# A nanobody interface on a Thermomonosporaceae NUDIX hydrolase

An arginine, next to a proline in a helix of this Thermomonosporaceae NUDIX hydrolase, meets both CDR1 and CDR3 of the starting nanobody. All structures and outcomes here are computed predictions, not laboratory measurements.

Target: MKIPFGVPRHARGRYGSLVARIWRRLGGRAQWRLARLRHQTFLVYAGGIVRDEKGRILLLRHRMWPAYRAWGLPGGYVNAGERLEDGVTREVREETSLEVSVTGPPLRLDSGFQHRIEAYFEALLVGGRLEIDAAEILEARWCALDALPDEMSPRLRTVIRALDLATG

Starting nanobody: QVQLQESGGGLVQAGGSLRLSCAASGSTSSIEVMGWYRQAPGKEREFVAAINKGGVIDYADSVKGRFTISRDNAKNTVYLQMNSLKPEDTAVYYCAVTSSSNPDKDYWGQGTQVTVSS

Predicted structure:
Amino acid sequence: MKIPFGVPRHARGRYGSLVARIWRRLGGRAQWRLARLRHQTFLVYAGGIVRDEKGRILLLRHRMWPAYRAWGLPGGYVNAGERLEDGVTREVREETSLEVSVTGPPLRLDSGFQHRIEAYFEALLVGGRLEIDAAEILEARWCALDALPDEMSPRLRTVIRALDLATG
Amino acid sequence: QVQLQESGGGLVQAGGSLRLSCAASGSTSSIEVMGWYRQAPGKEREFVAAINKGGVIDYADSVKGRFTISRDNAKNTVYLQMNSLKPEDTAVYYCAVTSSSNPDKDYWGQGTQVTVSS
């Protein structure tokens, strides 16, 4: 037996409106919790393109990454409540003691990953002395864009190459 | 899960050419980057070439101008055309794939031997 539910078209909107009123009565914290249960969440990685006066970029060799792909950009995951730009400046400072300024939008935003969004920013060098965090970083190098280290993931190489092609 | 099948290796005289292929199967809808590495006896594995889904390419300096990477996204296959081969190109060539579902994990083929005789 089909339940003969001839709900008029105008009455169907009343059920949606009721749900909307109930939803709006929830506090913002509760709405956020429900949204997180119903939607996927992503980690956000923010990386910095730090250039010297010759246009070389700063790369770091990471102690804890596999040796064949240990080289990468300064950066890391963004904390809850932290702006992406501030995540870049914090990570660069923590890893290298350099002070950078991030003033523009991301040069690249990679959103096709299942669990991660990656944002890459130009990070203008404004101060500090390069002193690596030896607990995490084995080596820092200023690399020409056409002479990247072999020990870099193929994915990151194509990211950097795309940024080189896009910069005028 | 991604499975990779390489083909096209072999023995060739210096100055000759070979074309390597690597077909990906399995969970291929999320493949972002495909590329080639090589490892010669007694040496570390080294980068050769990579291409992303959008066609952005990078080459190692040692192969620029001699090797050409390409991919067929519909077939999930990457190719490496190797021209002007030198004895120094002798190595096992490995196909590598990075998936968007886990960008920190690379999938590797079993490798195909390329031998360039002088």

Numbering is sequential along each chain, not by an antibody scheme. Each step edits the template, the best binder so far, and edits carry forward only where stated.

## The CDR loops and their target partners

Step 1 is P103Y/D104T. In CDR3, P103 rests against target F113, R116 and R155, while D104 forms a salt bridge with target R116 and a backbone hydrogen bond to R69. As a result of these edits, predicted affinity decreases. No reliable pose emerges; losing the charge pair or proline's rigidity could be responsible.

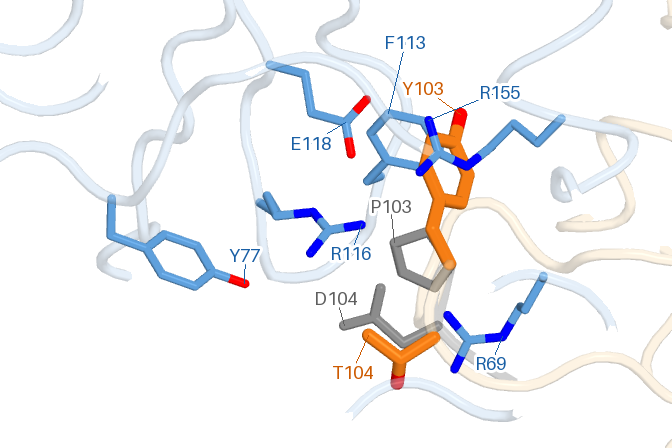
P103Y/D104T on the template's pose near target R69, F113 and R116, with old side chains gray, new ones orange and target residues blue. In every panel, a dashed line is a polar contact in that particular model; the text goes by what most predictions agree on, which may be fewer bonds.

Step 2 evaluates N52G/I57F in CDR2, where N52 contacts target T158 and I57 grazes target R161. This binder is predicted to bind more weakly than the template. Its placement is uncertain, but glycine may loosen the loop, or phenylalanine may fit poorly.

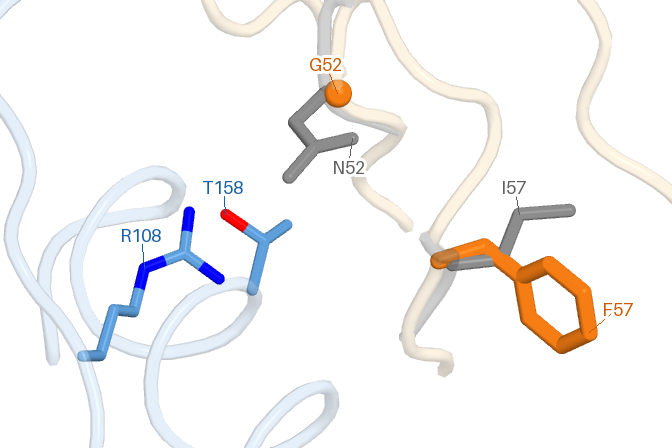
N52G/I57F on the template's pose, with target R108 and T158.

Step 3 is V33T/N52S/S100L. V33 in CDR1 lies against target P154 and R155, and N52 against target T158; S100 in CDR3 contacts target F113 and shares a backbone hydrogen bond with Q114. The edits yield a binder expected to grip far more firmly, and it becomes the template. T33 and S52 keep their predecessors' partners, L100 meets target G112 and R155, and binder D106 gains contact with target P154. Leucine may bury the aliphatic stem of the arginine, although no edit is isolated.

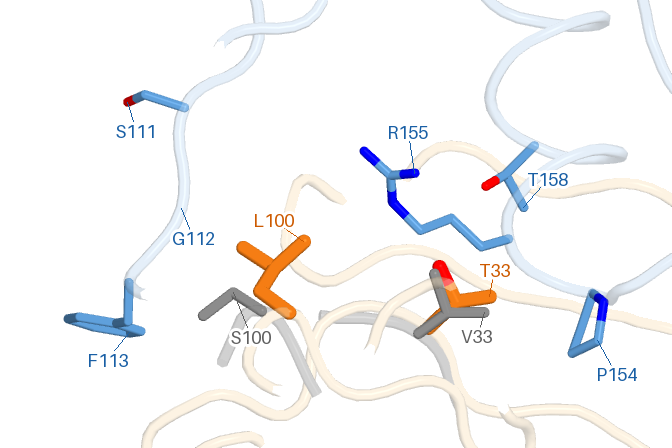
S100L and V33T with target G112, F113, P154, R155 and T158.

## The rim of the interface

Step 4 is E32D/S99L. E32 in CDR1 only brushes target R155, and S99 in CDR3 has no lasting contact. In this variant, computed affinity is sharply decreased relative to the template. D32 gains a salt bridge with target R155, L99 finds no partner, and binder F47 loses its backbone hydrogen bond to target D150. These contacts hardly explain so large a drop; leucine may disturb the shape of CDR3.

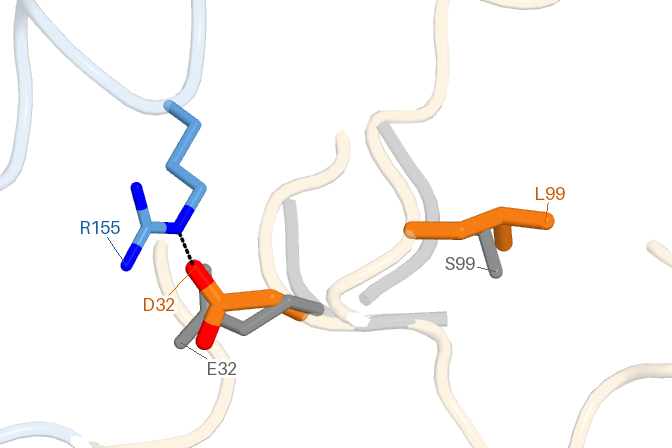
E32D/S99L with target R155.

Step 5 is S29Y/I51D. S29 in CDR1 has no steady partner, and I51 in CDR2 skims target T158. Seemingly, the variant's predicted affinity is about the same as the template's, which is retained. Neither new residue engages the target, and the pose shifts, exchanging some framework contacts for others. These gains and losses may cancel.

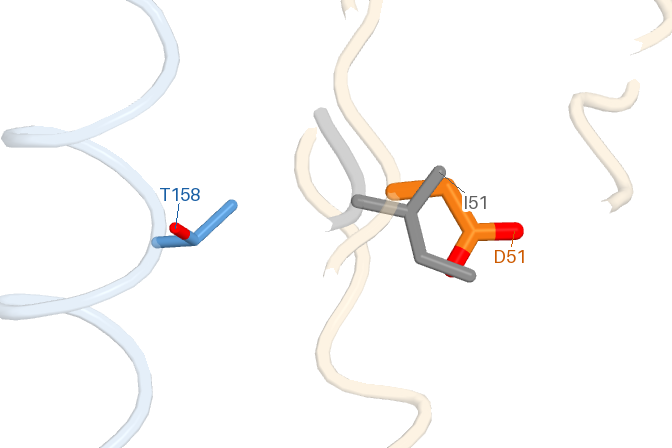
I51D with target T158.

## The target helix from P154 to R161

Step 6 is I51L/D58S/L100D. I51 lies at the edge of target T158, D58 in CDR2 forms salt bridges with target R157 and R161, and L100 covers target G112 and R155. The modelled complex is likely much looser than with the template. It has no dependable pose, plausibly because both a charge anchor and a hydrophobic contact are removed.

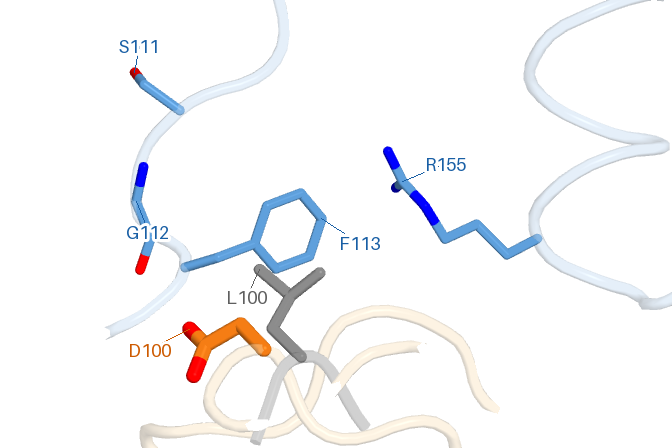
L100D with target S111, G112, F113 and R155.

Step 7 is S30A/T33H in CDR1. S30 makes no stable contact, whereas T33 sits against target P154 and R155. As a result of the pair, predicted affinity falls steeply. The binder cannot be placed with confidence. Histidine is the likelier cause, since its ring may be too large so near the helix.

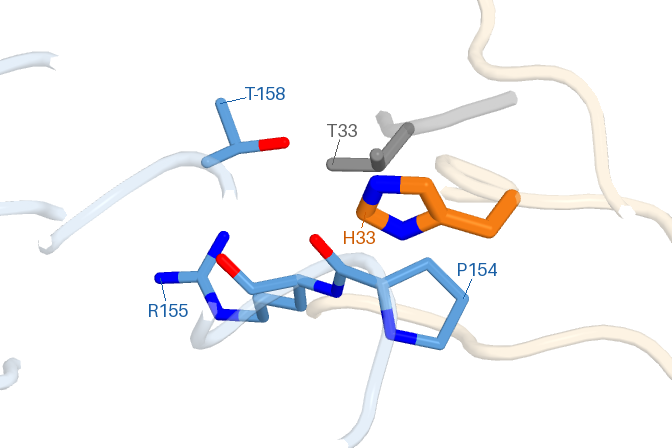
T33H with target P154, R155 and T158.

Step 8 evaluates A50D/S52T in CDR2, where A50 touches target P154 and S52 touches target T158. This binder is expected to bind far more weakly than the template. Its pose is unresolved. Burying a carboxylate against proline would be costly, though threonine's added methyl might also crowd the helix.

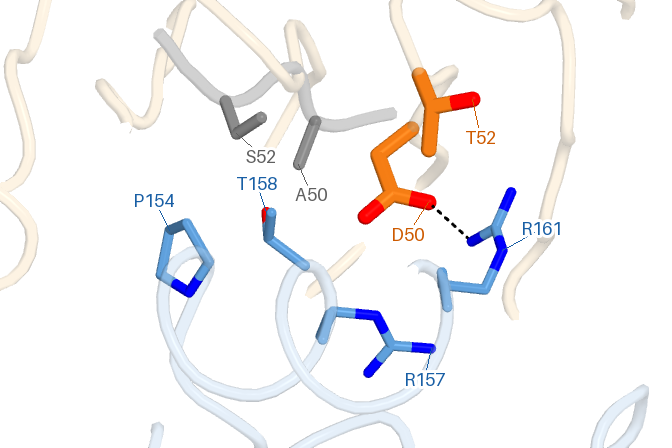
A50D/S52T with target P154, R157, T158 and R161.

Step 9 is S30L/I51M/D58N. S30 lacks a steady partner, I51 grazes target T158, and D58 pairs with target R157 and R161. The edits yield a binder predicted to grip much less firmly than the template. No trustworthy pose results. Asparagine keeps aspartate's size without its charge, which suggests that charge matters here, although the other edits may contribute.

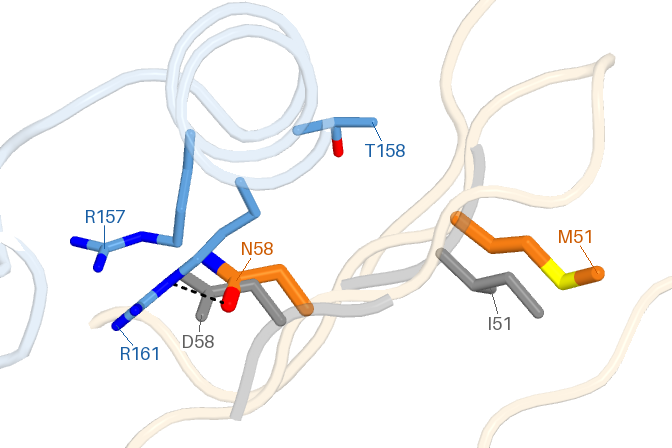
D58N and I51M with target R157, T158 and R161.

Step 10 is D58W/T98D/D104A. D58 bridges to target R157 and R161, D104 to target R116, and T98 in CDR3 leans on target R155. In this variant, computed affinity is greatly decreased relative to the template. The binding geometry is uncertain. Salt bridges are removed from two separate patches, and a new acid near target R155 apparently cannot compensate.

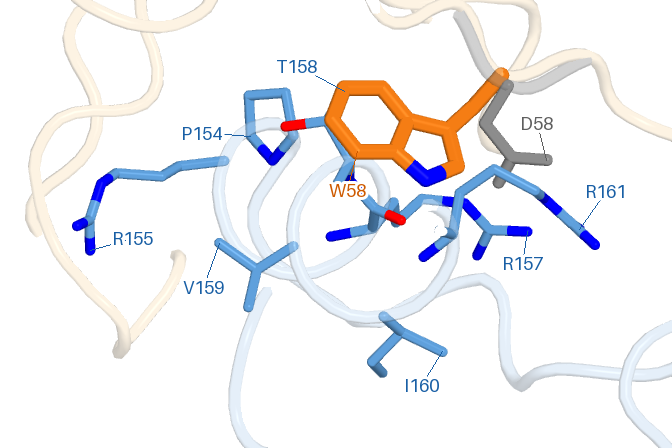
D58W on the template's pose, with target P154, R157, T158 and R161.

Step 11 is I57T/T98S/L100S. I57 brushes target R161, T98 contacts target R155, and L100 lies over target G112 and R155. Seemingly, the variant's predicted affinity is far lower than the template's. T57 remains marginal, and S98 keeps its contact while adding a hydrogen bond to the backbone of target R155. S100 has no steady partner, and binder D106 leaves target P154. Undoing part of step 3 in this way points to leucine's packing as important, without proving it.

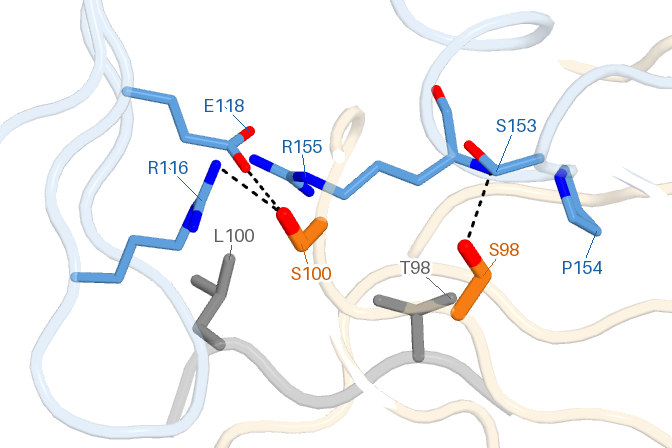
L100S and T98S near target S153, P154 and R155, with the template laid onto the new pose.

Step 12 is S29R/D58S/T98W. S29 has no regular contact, D58 pairs with target R157 and R161, and T98 abuts target R155. The modelled complex is likely far looser than with the template. No convincing pose is found; the salt bridges are again forfeited, and tryptophan may not fit in threonine's space.

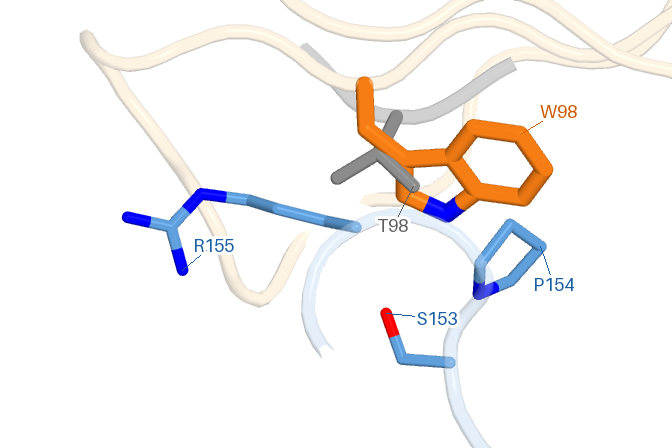
T98W with target S153, P154 and R155.

## The tip of CDR2 and the base of CDR3

Step 13 is K53I/V56I in CDR2. K53 makes no sustained contact, while V56 rests on target T158, R161 and A162. As a result of the edits, predicted affinity increases, and both enter the template. I56 keeps the same partners, and I53 gains none. The larger side chain at 56 may cover the helix better, or removing lysine may ease repulsion from this arginine-rich surface.

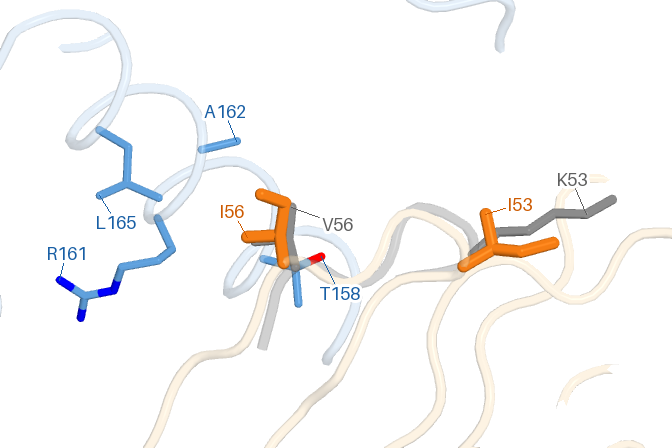
K53I/V56I with target T158, R161, A162 and L165.

Step 14 evaluates D58F/S101G/D106L. Here D58 pairs with target R157. In CDR3, S101 skims target F113, and D106 contacts target Y68, S153 and P154, with a backbone hydrogen bond to Y68. This binder is predicted to bind much more weakly than the template. Its position is ill defined. Replacing two acids with hydrophobic residues probably suits the basic site poorly, and glycine may add unwanted flexibility.

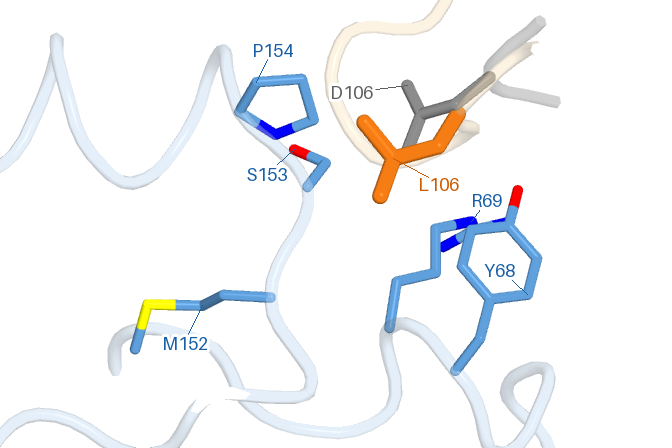
D106L on the template's pose, with target Y68, S153 and P154.

## The surroundings of target R155

Step 15 is E32D/N102D. E32 lightly touches target R108, R155 and T158, and N102 in CDR3 grazes target F113. The edits yield a binder expected to grip more firmly, and it becomes the template. D32 forms a salt bridge with target R155, while D102 has no steady partner but may complement the site's positive charge. The same bridge appears in step 4, so S99L is the more probable cause of that loss.

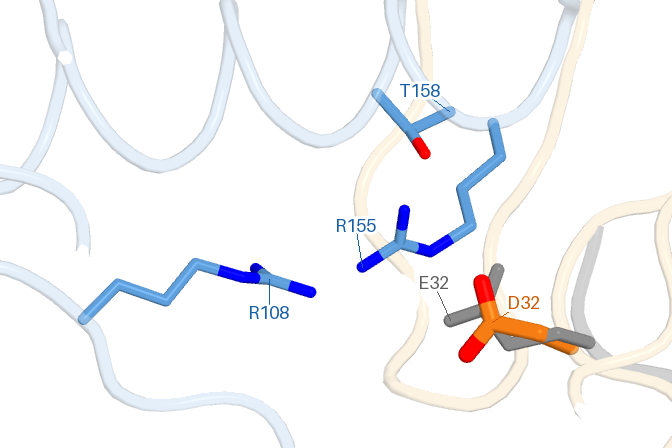
E32D with target R108, R155 and T158.

Step 16 is I57E/L100I. I57 just reaches target R161, and L100 lies against target G112, F113 and R155. In this variant, computed affinity is decreased relative to the template. E57 forms no salt bridge, and I100 meets target Y45, E118, R155 and L156 in a shifted pose. Binder Y37 and F47 lose their hydrogen bonds to target M152 and D150. Isoleucine's branching near the backbone may reseat CDR3 at the framework's expense.

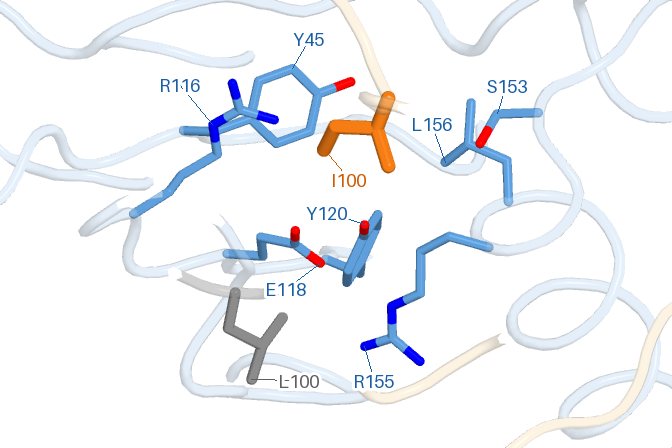
L100I near target Y45, E118, R155 and L156, with the template laid onto the new pose.

Step 17 is T33N/P103T. T33 contacts target P154 and R155 and hydrogen-bonds to T158; P103 rests on target F113 and R116. Seemingly, the variant's predicted affinity is much lower than the template's. N33 adds hydrogen bonds to the backbone of target P154 and R155, and T103 bonds to target Y77, but the pose shifts and the same two framework hydrogen bonds disappear. The new polar contacts apparently do not repay the loss of these bonds and of proline's packing.

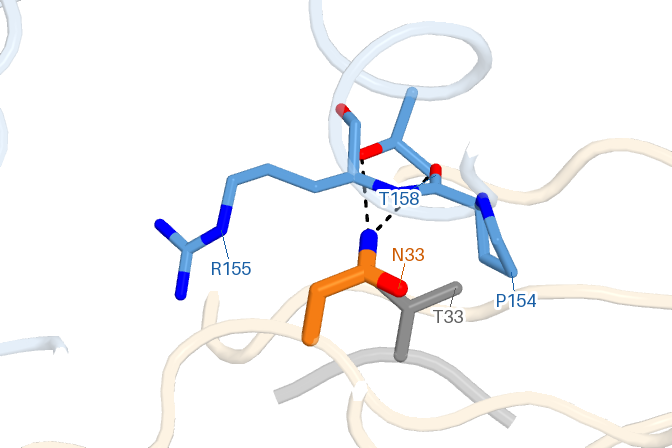
T33N with target P154, R155 and T158.

## The whole interface

The best design comes from step 15 and carries E32D/V33T/N52S/K53I/V56I/S100L/N102D. It is predicted to bind far more strongly than the starting nanobody, with a confidently modelled interface.

Final nanobody: QVQLQESGGGLVQAGGSLRLSCAASGSTSSIDTMGWYRQAPGKEREFVAAISIGGIIDYADSVKGRFTISRDNAKNTVYLQMNSLKPEDTAVYYCAVTSLSDPDKDYWGQGTQVTVSS

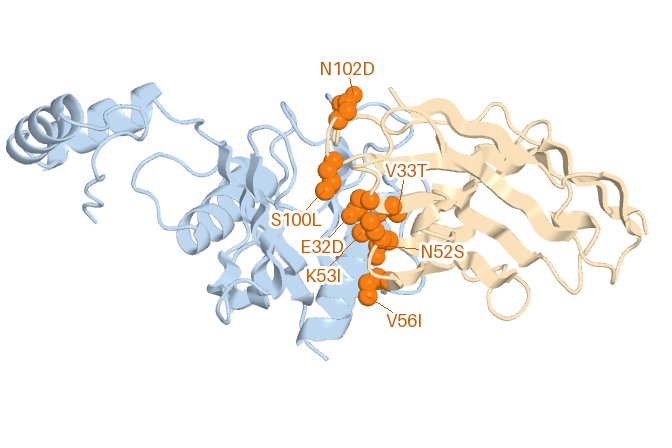
The final complex, with the target pale blue, the binder pale orange and side chains that differ from the start as orange spheres.

The predictions favor binder acids that reach target arginines: D32 for R155, D58 for R157 and R161, and D104 for R116. Every variant lacking D58 fares much worse, although edits always come in groups, so individual roles remain inferences.

Against target P154, R155 and T158, they favor the compact binder residues T33, A50, S52 and T98. Nonpolar packing comes from binder I56 on the helix and from L100 and P103 at the target's F113 loop. Binder Y37, F47, D106 and W108 complete the interface around target Y68 and D150 to P154.

They disfavor bulky rings at binder positions 33 and 98, an acid at 50, leucine at 99, and replacement of D58, L100 or P103. New hydrogen bonds appear to be a poor trade when they cost existing packing or displace the framework.